Q: What chemical problem does this site on the Stappia acyl dehydratase pose for a nanobody?

A: It sets a strand edge, whose backbone needs hydrogen-bond partners, beside a helical surface mixing greasy and charged side chains. The structures and outcomes discussed here are all computed, not measured.

Q: These are the sequences, each numbered sequentially rather than by an antibody scheme.

Target: MADAGPVFTVGDRLLSGNARHLPARDIEAYADASGDRNPIHLDDSAAQGVGLPGSIVHGMLVMGQFEAALCAWRAGLTIQTLQTRFLRPLPVGATIHVEGRIAKVLDARSAIVRLSVRDDEGHTICVGDATVSV

Starting nanobody: QVQLVESGGGSVQAGGSLRLSCAASGVTSSISTMGWFRQAPGKQREFVAAIKIRTGNTYYADSVKGRFTITRDNAKNTMYLQMDSLKPEDTAVYYCNALSKEDEYTFTMYWGQGTQVTVSS

The two are predicted to dock like this:
Amino acid sequence: MADAGPVFTVGDRLLSGNARHLPARDIEAYADASGDRNPIHLDDSAAQGVGLPGSIVHGMLVMGQFEAALCAWRAGLTIQTLQTRFLRPLPVGATIHVEGRIAKVLDARSAIVRLSVRDDEGHTICVGDATVSV
Amino acid sequence: QVQLVESGGGSVQAGGSLRLSCAASGVTSSISTMGWFRQAPGKQREFVAAIKIRTGNTYYADSVKGRFTITRDNAKNTMYLQMDSLKPEDTAVYYCNALSKEDEYTFTMYWGQGTQVTVSS
Repeated sequence: MADAGPVFTVGDRLLSGNARHLPARDIEAYADASGDRNPIHLDDSAAQGVGLPGSIVHGMLVMGQFEAALCAWRAGLTIQTLQTRFLRPLPVGATIHVEGRIAKVLDARSAIVRLSVRDDEGHTICVGDATVSV
Repeated sequence: QVQLVESGGGSVQAGGSLRLSCAASGVTSSISTMGWFRQAPGKQREFVAAIKIRTGNTYYADSVKGRFTITRDNAKNTMYLQMDSLKPEDTAVYYCNALSKEDEYTFTMYWGQGTQVTVSS
């Protein structure tokens, strides 16, 4: 029987994670929009004062890259939950890639997608598990 | 394991008011931030307002500043959005959102199912 196919199949990959450059101007714009102007995101000296190598991207901005990638990947997709574990700080100015694959199909219309953000040097910045539905 | 239940949506004429509620249940002790997003047909979901649980600090999208007020009832784990001076442009499905800090490096974002707000001219 030719099956129209389930919406989600284990192992299906999110279409290639497009590289995203995160320059200081984008971080400044995010700080204004979000109201999170903690100087560790905006001032290298402030970040170094708390043991970071320099200013870092907001964790929530990085987490938002998962949402953007998921929504671009499948029309009509909604995110029920998104759990993210941060493994490394991400320097302002970095370029990142978002990758994902279906790790588990829950039913005909929902799945768990395993996600990661990597920098250009291959370091994993964070990992995520999203429960999604269509 | 947090469940969010929105209520208070409905229809109102321009200039009117509505109050949305979001009740959080389950393992709520780790919730650090609650907020509202909205999505109009054919548009991307957009941020509306947020409140930090520990400090009570509030944040608003520019499009709603001065018209919408987010508050929280600590005893009930319930967040509210008072929407005044409503405009047709505020018509959308409004989603409650919560960010739970599981540990220093692990965060879970939860979404409610949404409540419709319709503002007619």

How do they meet?

A: Binder residues Tyr105, Phe107 and Met109 in CDR3, and framework Trp111, pair backbones with the target's Phe86, Thr84, Leu82 and Gln80 respectively. Binder Leu99 lies against helical Met60 and Met63. Below, replacements are in the binder, and their contact partners belong to the target.

Q: Tighter or looser predicted binding after Phe107Val/Met109Lys?

A: Tighter, so this becomes the parent. Both keep their backbone bonds. Val107 retains contact with Phe86 and adds Met63, while Lys109 trades methionine's contact with Met63 for a salt bridge to Glu67. A strand-favoring valine and a complementary charge could both help.

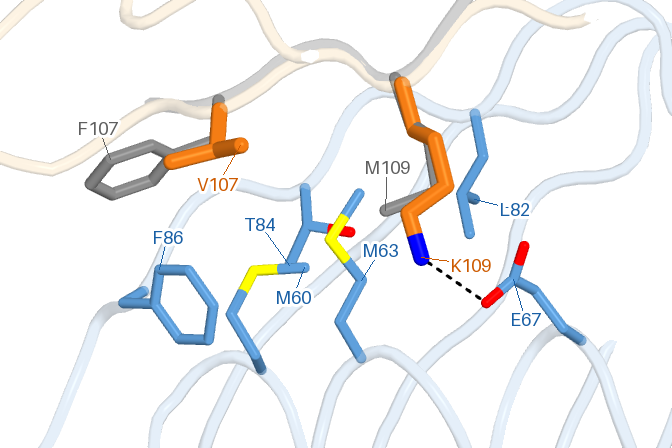
Phe107Val/Met109Lys near Met63, Glu67 and Phe86, with old side chains gray, new ones orange and target residues blue. Dashes in these pictures mark polar contacts in a single prediction; only those that persist from model to model count as bonds in the text.

Q: Is the variant with Thr106Arg/Tyr110Asn, both in CDR3, expected to bind less well than the parent?

A: Yes, much weaker binding is predicted. Thr106 lies against Gln83 and hydrogen-bonds to Arg85, and Tyr110 covers Thr81, but the variant cannot be placed reliably. Arginine might repel Arg85, though either replacement could be responsible.

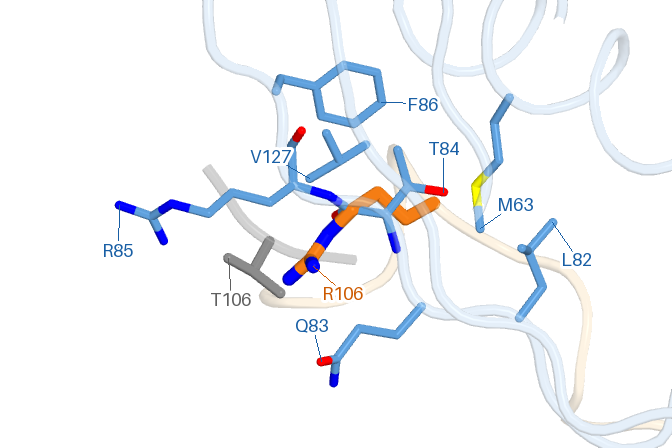
Thr106Arg laid onto the parent's pose, near Gln83 and Arg85.

Q: How does Val107Ala/Tyr110His fare in the predictions?

A: Worse. Ala107 keeps the backbone bond but no longer reaches Met63 or Phe86, while His110 still meets Thr81. Lost hydrophobic contact is the likelier cause, although the pair isn't separated.

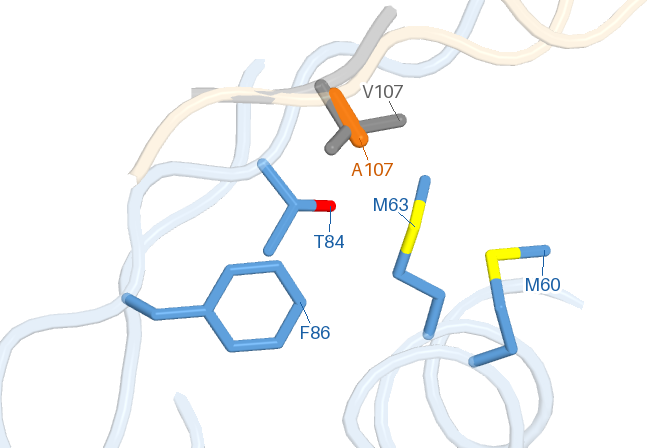
Val107Ala near Met60, Met63, Thr84 and Phe86.

Q: Does Leu99Tyr/Glu102Lys, earlier in CDR3, do anything to predicted binding?

A: Yes, it weakens it greatly. Tyr99 touches Met60 as leucine does, and Lys102 loses only glutamate's faint contact with Gln83. The contacts don't explain so large a drop.

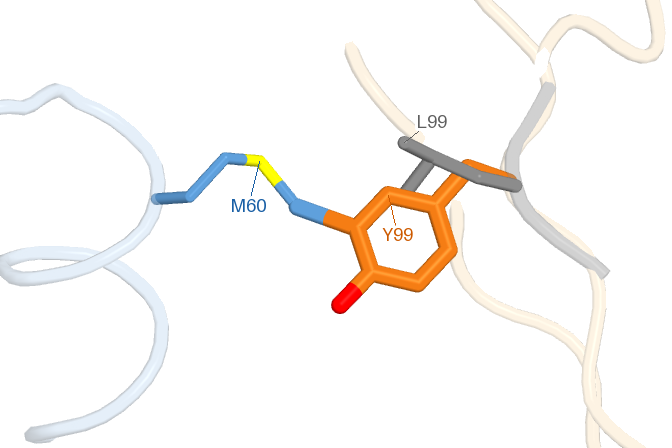
Leu99Tyr beside Met60.

Q: Should Tyr59Leu/Leu99Ile count as a predicted downgrade?

A: No, an upgrade, and the new parent. In CDR2, Leu59 grazes Ala33 and Ser34, where the previous parent's tyrosine has no lasting contact. Ile99 stays against Met60. Its branched shape may fit better, but neither replacement can claim the credit alone.

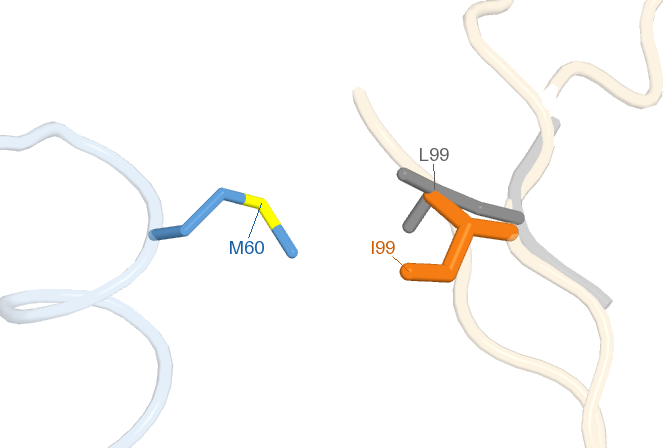
Leu99Ile beside Met60.

Q: Is Lys109Arg modelled as tighter or looser?

A: Looser. Arginine keeps the Glu67 salt bridge and the backbone bond, but lacks the snug fit against Met63 and Glu67 that lysine has in this parent. Charge alone apparently isn't enough.

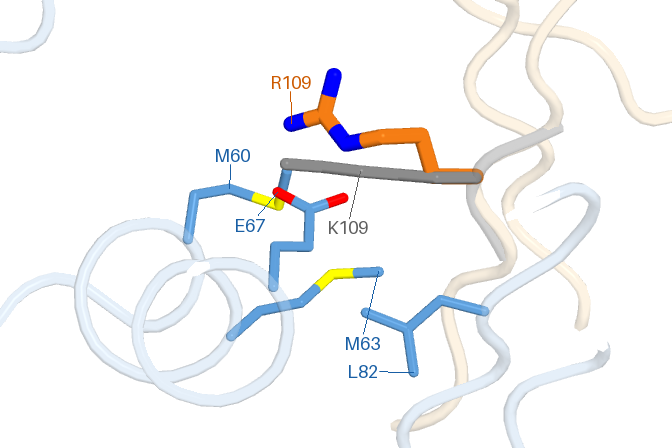
Lys109Arg near Met63, Glu67 and Leu82.

Q: Is weaker binding predicted for Tyr105Trp/Thr108Arg, along the paired strand?

A: Yes, weaker binding is expected. Trp105 keeps its backbone bond and adds contact with Arg85. Arg108, like threonine, rests against Gln83 and hydrogen-bonds to it. These contacts leave the decline unexplained.

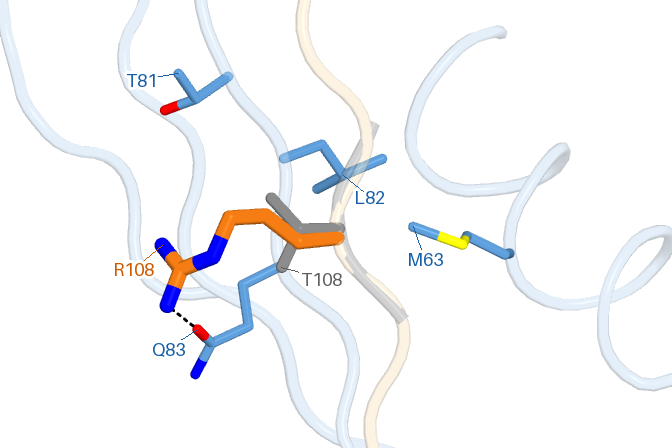
Thr108Arg near Thr81 and Gln83.

Q: How does Lys109Thr compare with the parent?

A: It is predicted to fare far worse. Only the backbone bond to Leu82 survives. Short, neutral threonine gives up Met63 and the Glu67 salt bridge, suggesting that both reach and charge matter.

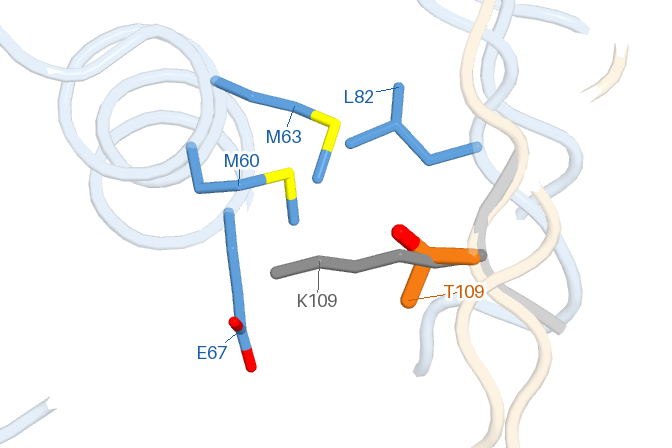
Lys109Thr near Met63, Glu67 and Leu82.

Q: Does Thr108Ser/Tyr110Asn change computed binding at all?

A: Yes, it weakens it sharply. The parent's side chains cover Gln83 and Thr81, whereas this variant has no trustworthy placement. Asn110 appears in the earlier unplaceable variant too, which casts suspicion on it without isolating it.

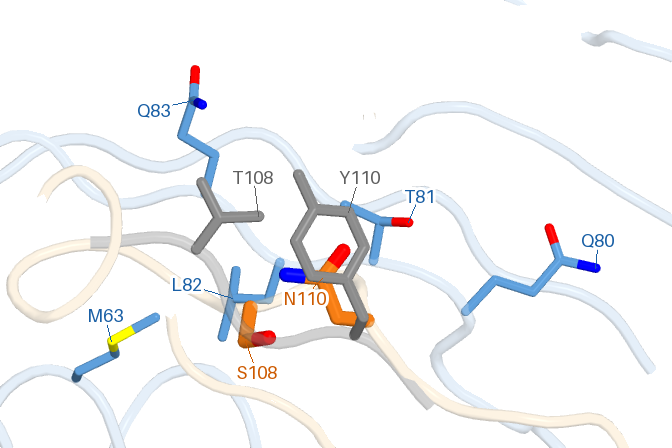
Thr108Ser/Tyr110Asn laid onto the parent's pose, near Thr81 and Gln83.

Q: Is Lys109Gly/Tyr110Ser a downgrade in the predictions?

A: Yes, a large one, and how it would sit is uncertain. It strips away the side chains that meet Met63, Glu67 and Thr81, and glycine may also make the strand too flexible.

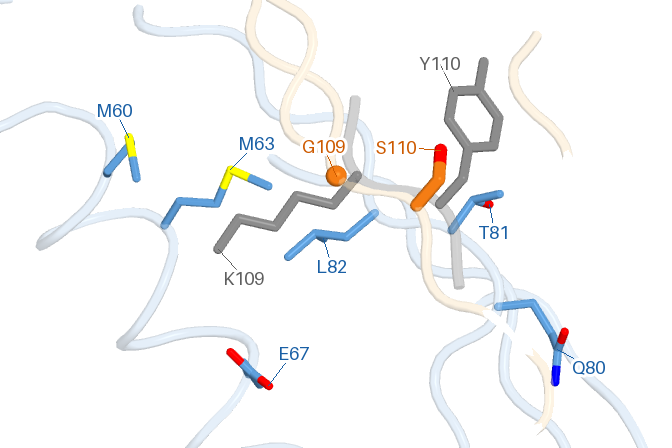
Lys109Gly/Tyr110Ser near Met63, Glu67 and Thr81.

Q: Tighter or looser with Thr108Ser/Lys109Thr?

A: Predicted to be far looser. Ser108 still hydrogen-bonds to Gln83 but, lacking a methyl group, no longer nestles against it. Thr109 touches Met63 here yet loses Glu67. Lys109Thr is already very costly alone, so serine's share is unclear.

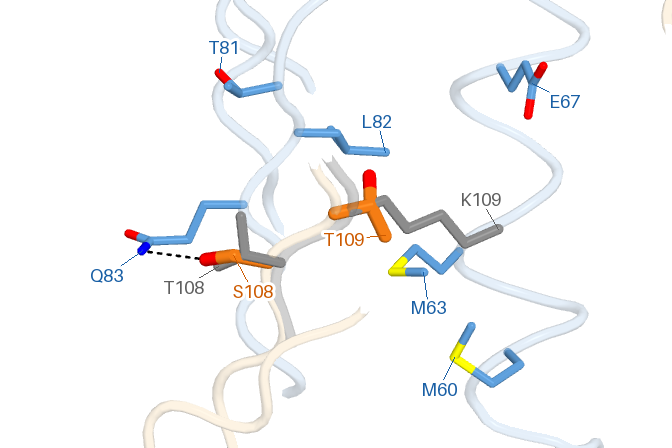
Thr108Ser/Lys109Thr near Met63, Glu67 and Gln83.

Q: Would the Tyr110Gln variant be expected to bind less well?

A: No, comparable binding is predicted, and the parent stays. Glutamine lies against Thr81 as tyrosine does, so an aromatic ring seems unnecessary there.

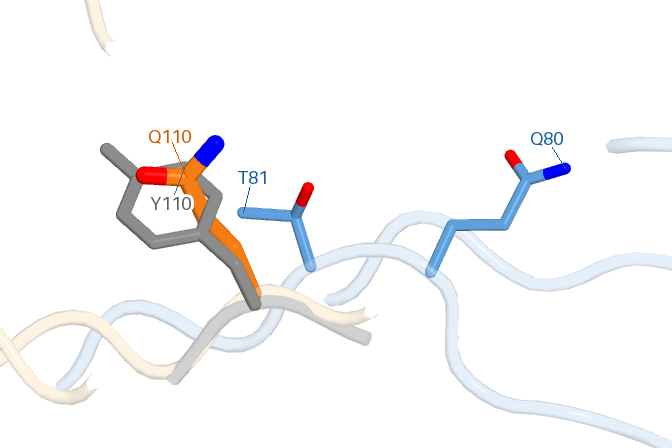
Tyr110Gln near Gln80 and Thr81.

Q: How does Asn57Lys/Tyr105Phe fare in the modelling?

A: About equally, leaving the parent unchanged. Position 57, in CDR2, makes no consistent contact either way. Phe105 keeps the backbone bond to Phe86, so tyrosine's hydroxyl appears dispensable.

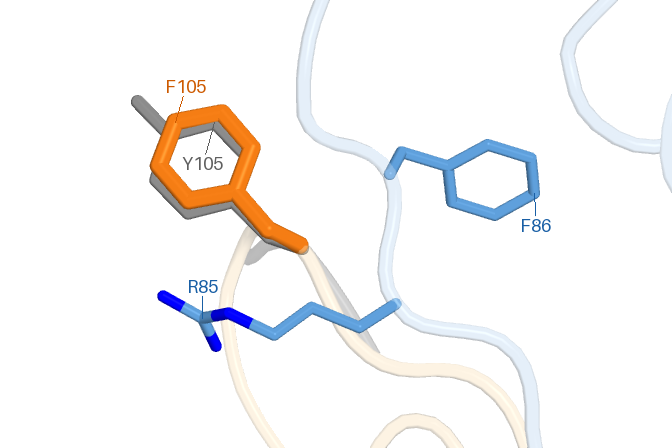
Tyr105Phe near Arg85 and Phe86.

Q: Does Tyr110Arg do anything to predicted binding?

A: Yes, it strengthens it, and the variant becomes the parent. Arginine rests against Thr81 just as tyrosine does, with no new salt bridge. Its long, flexible chain may suit that surface, but the contacts don't reveal why it is preferred.

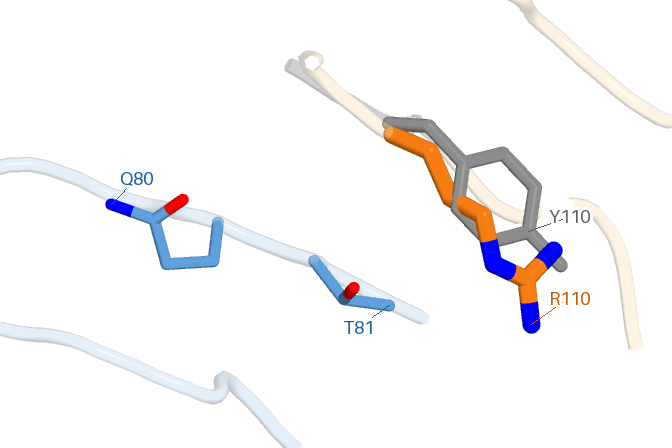
Tyr110Arg near Gln80 and Thr81.

Q: Should Tyr105Thr/Lys109Ala be considered a downgrade?

A: Yes, a predicted downgrade. Both backbone bonds persist, but Ala109 loses Met63 and Glu67, and nearby binder Val107 slips off Met60. This fits the other losses at 109, though Thr105 may contribute.

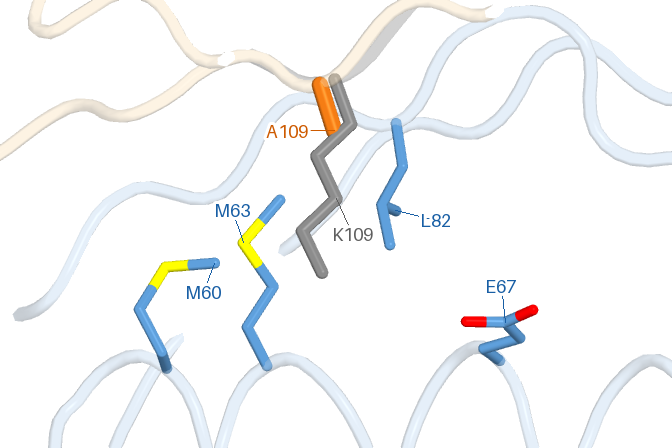
Lys109Ala near Met60, Met63 and Glu67.

Q: Is computed binding tighter or looser after Asp103Trp/Tyr105Lys, both in CDR3?

A: Looser. Trp103 leans on Arg85 but forfeits aspartate's salt bridge to it. Lys105 keeps its backbone bond and adds contact with Phe86. Removing a negative charge while adding a positive one near Arg85 plausibly outweighs that gain.

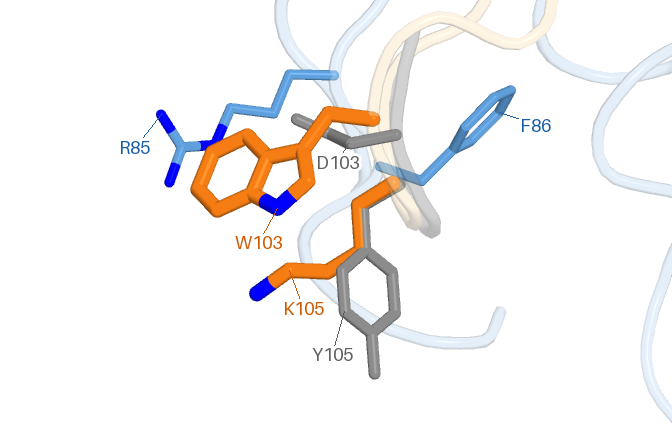
Asp103Trp/Tyr105Lys near Arg85 and Phe86.

Q: Is the Thr106Asn variant predicted to bind less well than the parent?

A: Yes, weaker binding is expected. Asparagine only brushes Thr84 and Arg85, losing threonine's contact with Gln83 and hydrogen bond to Arg85. Binder Val107 also loses Met60, and binder Thr108 its hydrogen bond to Gln83. Branched threonine may therefore steady the surrounding strand.

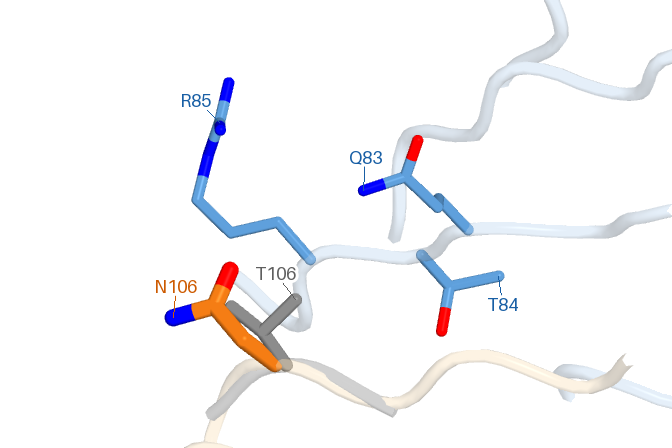
Thr106Asn near Gln83, Thr84 and Arg85.

Q: Which design comes out best overall?

A: The one carrying Tyr59Leu/Leu99Ile/Phe107Val/Met109Lys/Tyr110Arg. It is predicted to bind far better than the start, with a confidently modelled interface.

Final sequence: QVQLVESGGGSVQAGGSLRLSCAASGVTSSISTMGWFRQAPGKQREFVAAIKIRTGNTLYADSVKGRFTITRDNAKNTMYLQMDSLKPEDTAVYYCNAISKEDEYTVTKRWGQGTQVTVSS

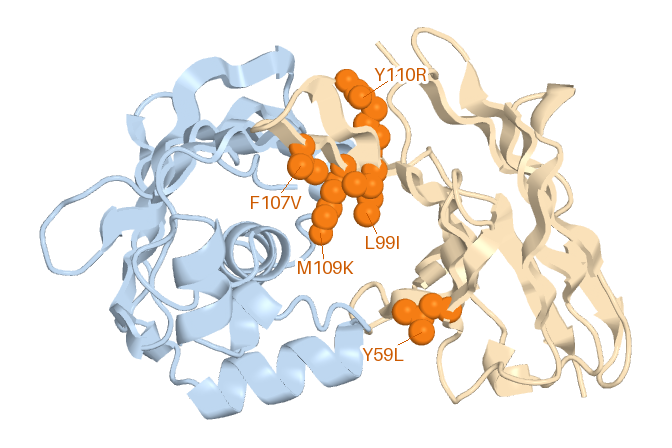
The final complex, with the target pale blue, the binder pale orange and side chains that differ from the start as orange spheres.

Q: What does this target want from a binder?

A: The predictions favor a strand that pairs through binder positions 105, 107, 109 and 111 with the target's edge from Phe86 to Gln80, with framework Arg45 bonding to the backbone of target Ile79.

Toward the helical surface, they favor aliphatic side chains: Ile99 against target Met60, and Val107 among target Met60, Met63 and Phe86. The clearest preference is for Lys109, which both lies against target Met63 and pairs with Glu67.

Along the target strand, the favored design offers Asp103 and Thr106 to Arg85, Thr108 to Gln83, and Arg110 to Thr81. Tyrosine and glutamine also serve at 110, though less well, and phenylalanine seems to do as well as tyrosine at 105.

The predictions argue against shortening Lys109, swapping it for arginine or putting asparagine at 106. Less certainly, because these replacements come in pairs, they disfavor alanine at 107, tyrosine at 99, short side chains at 110, and added positive charge near target Arg85.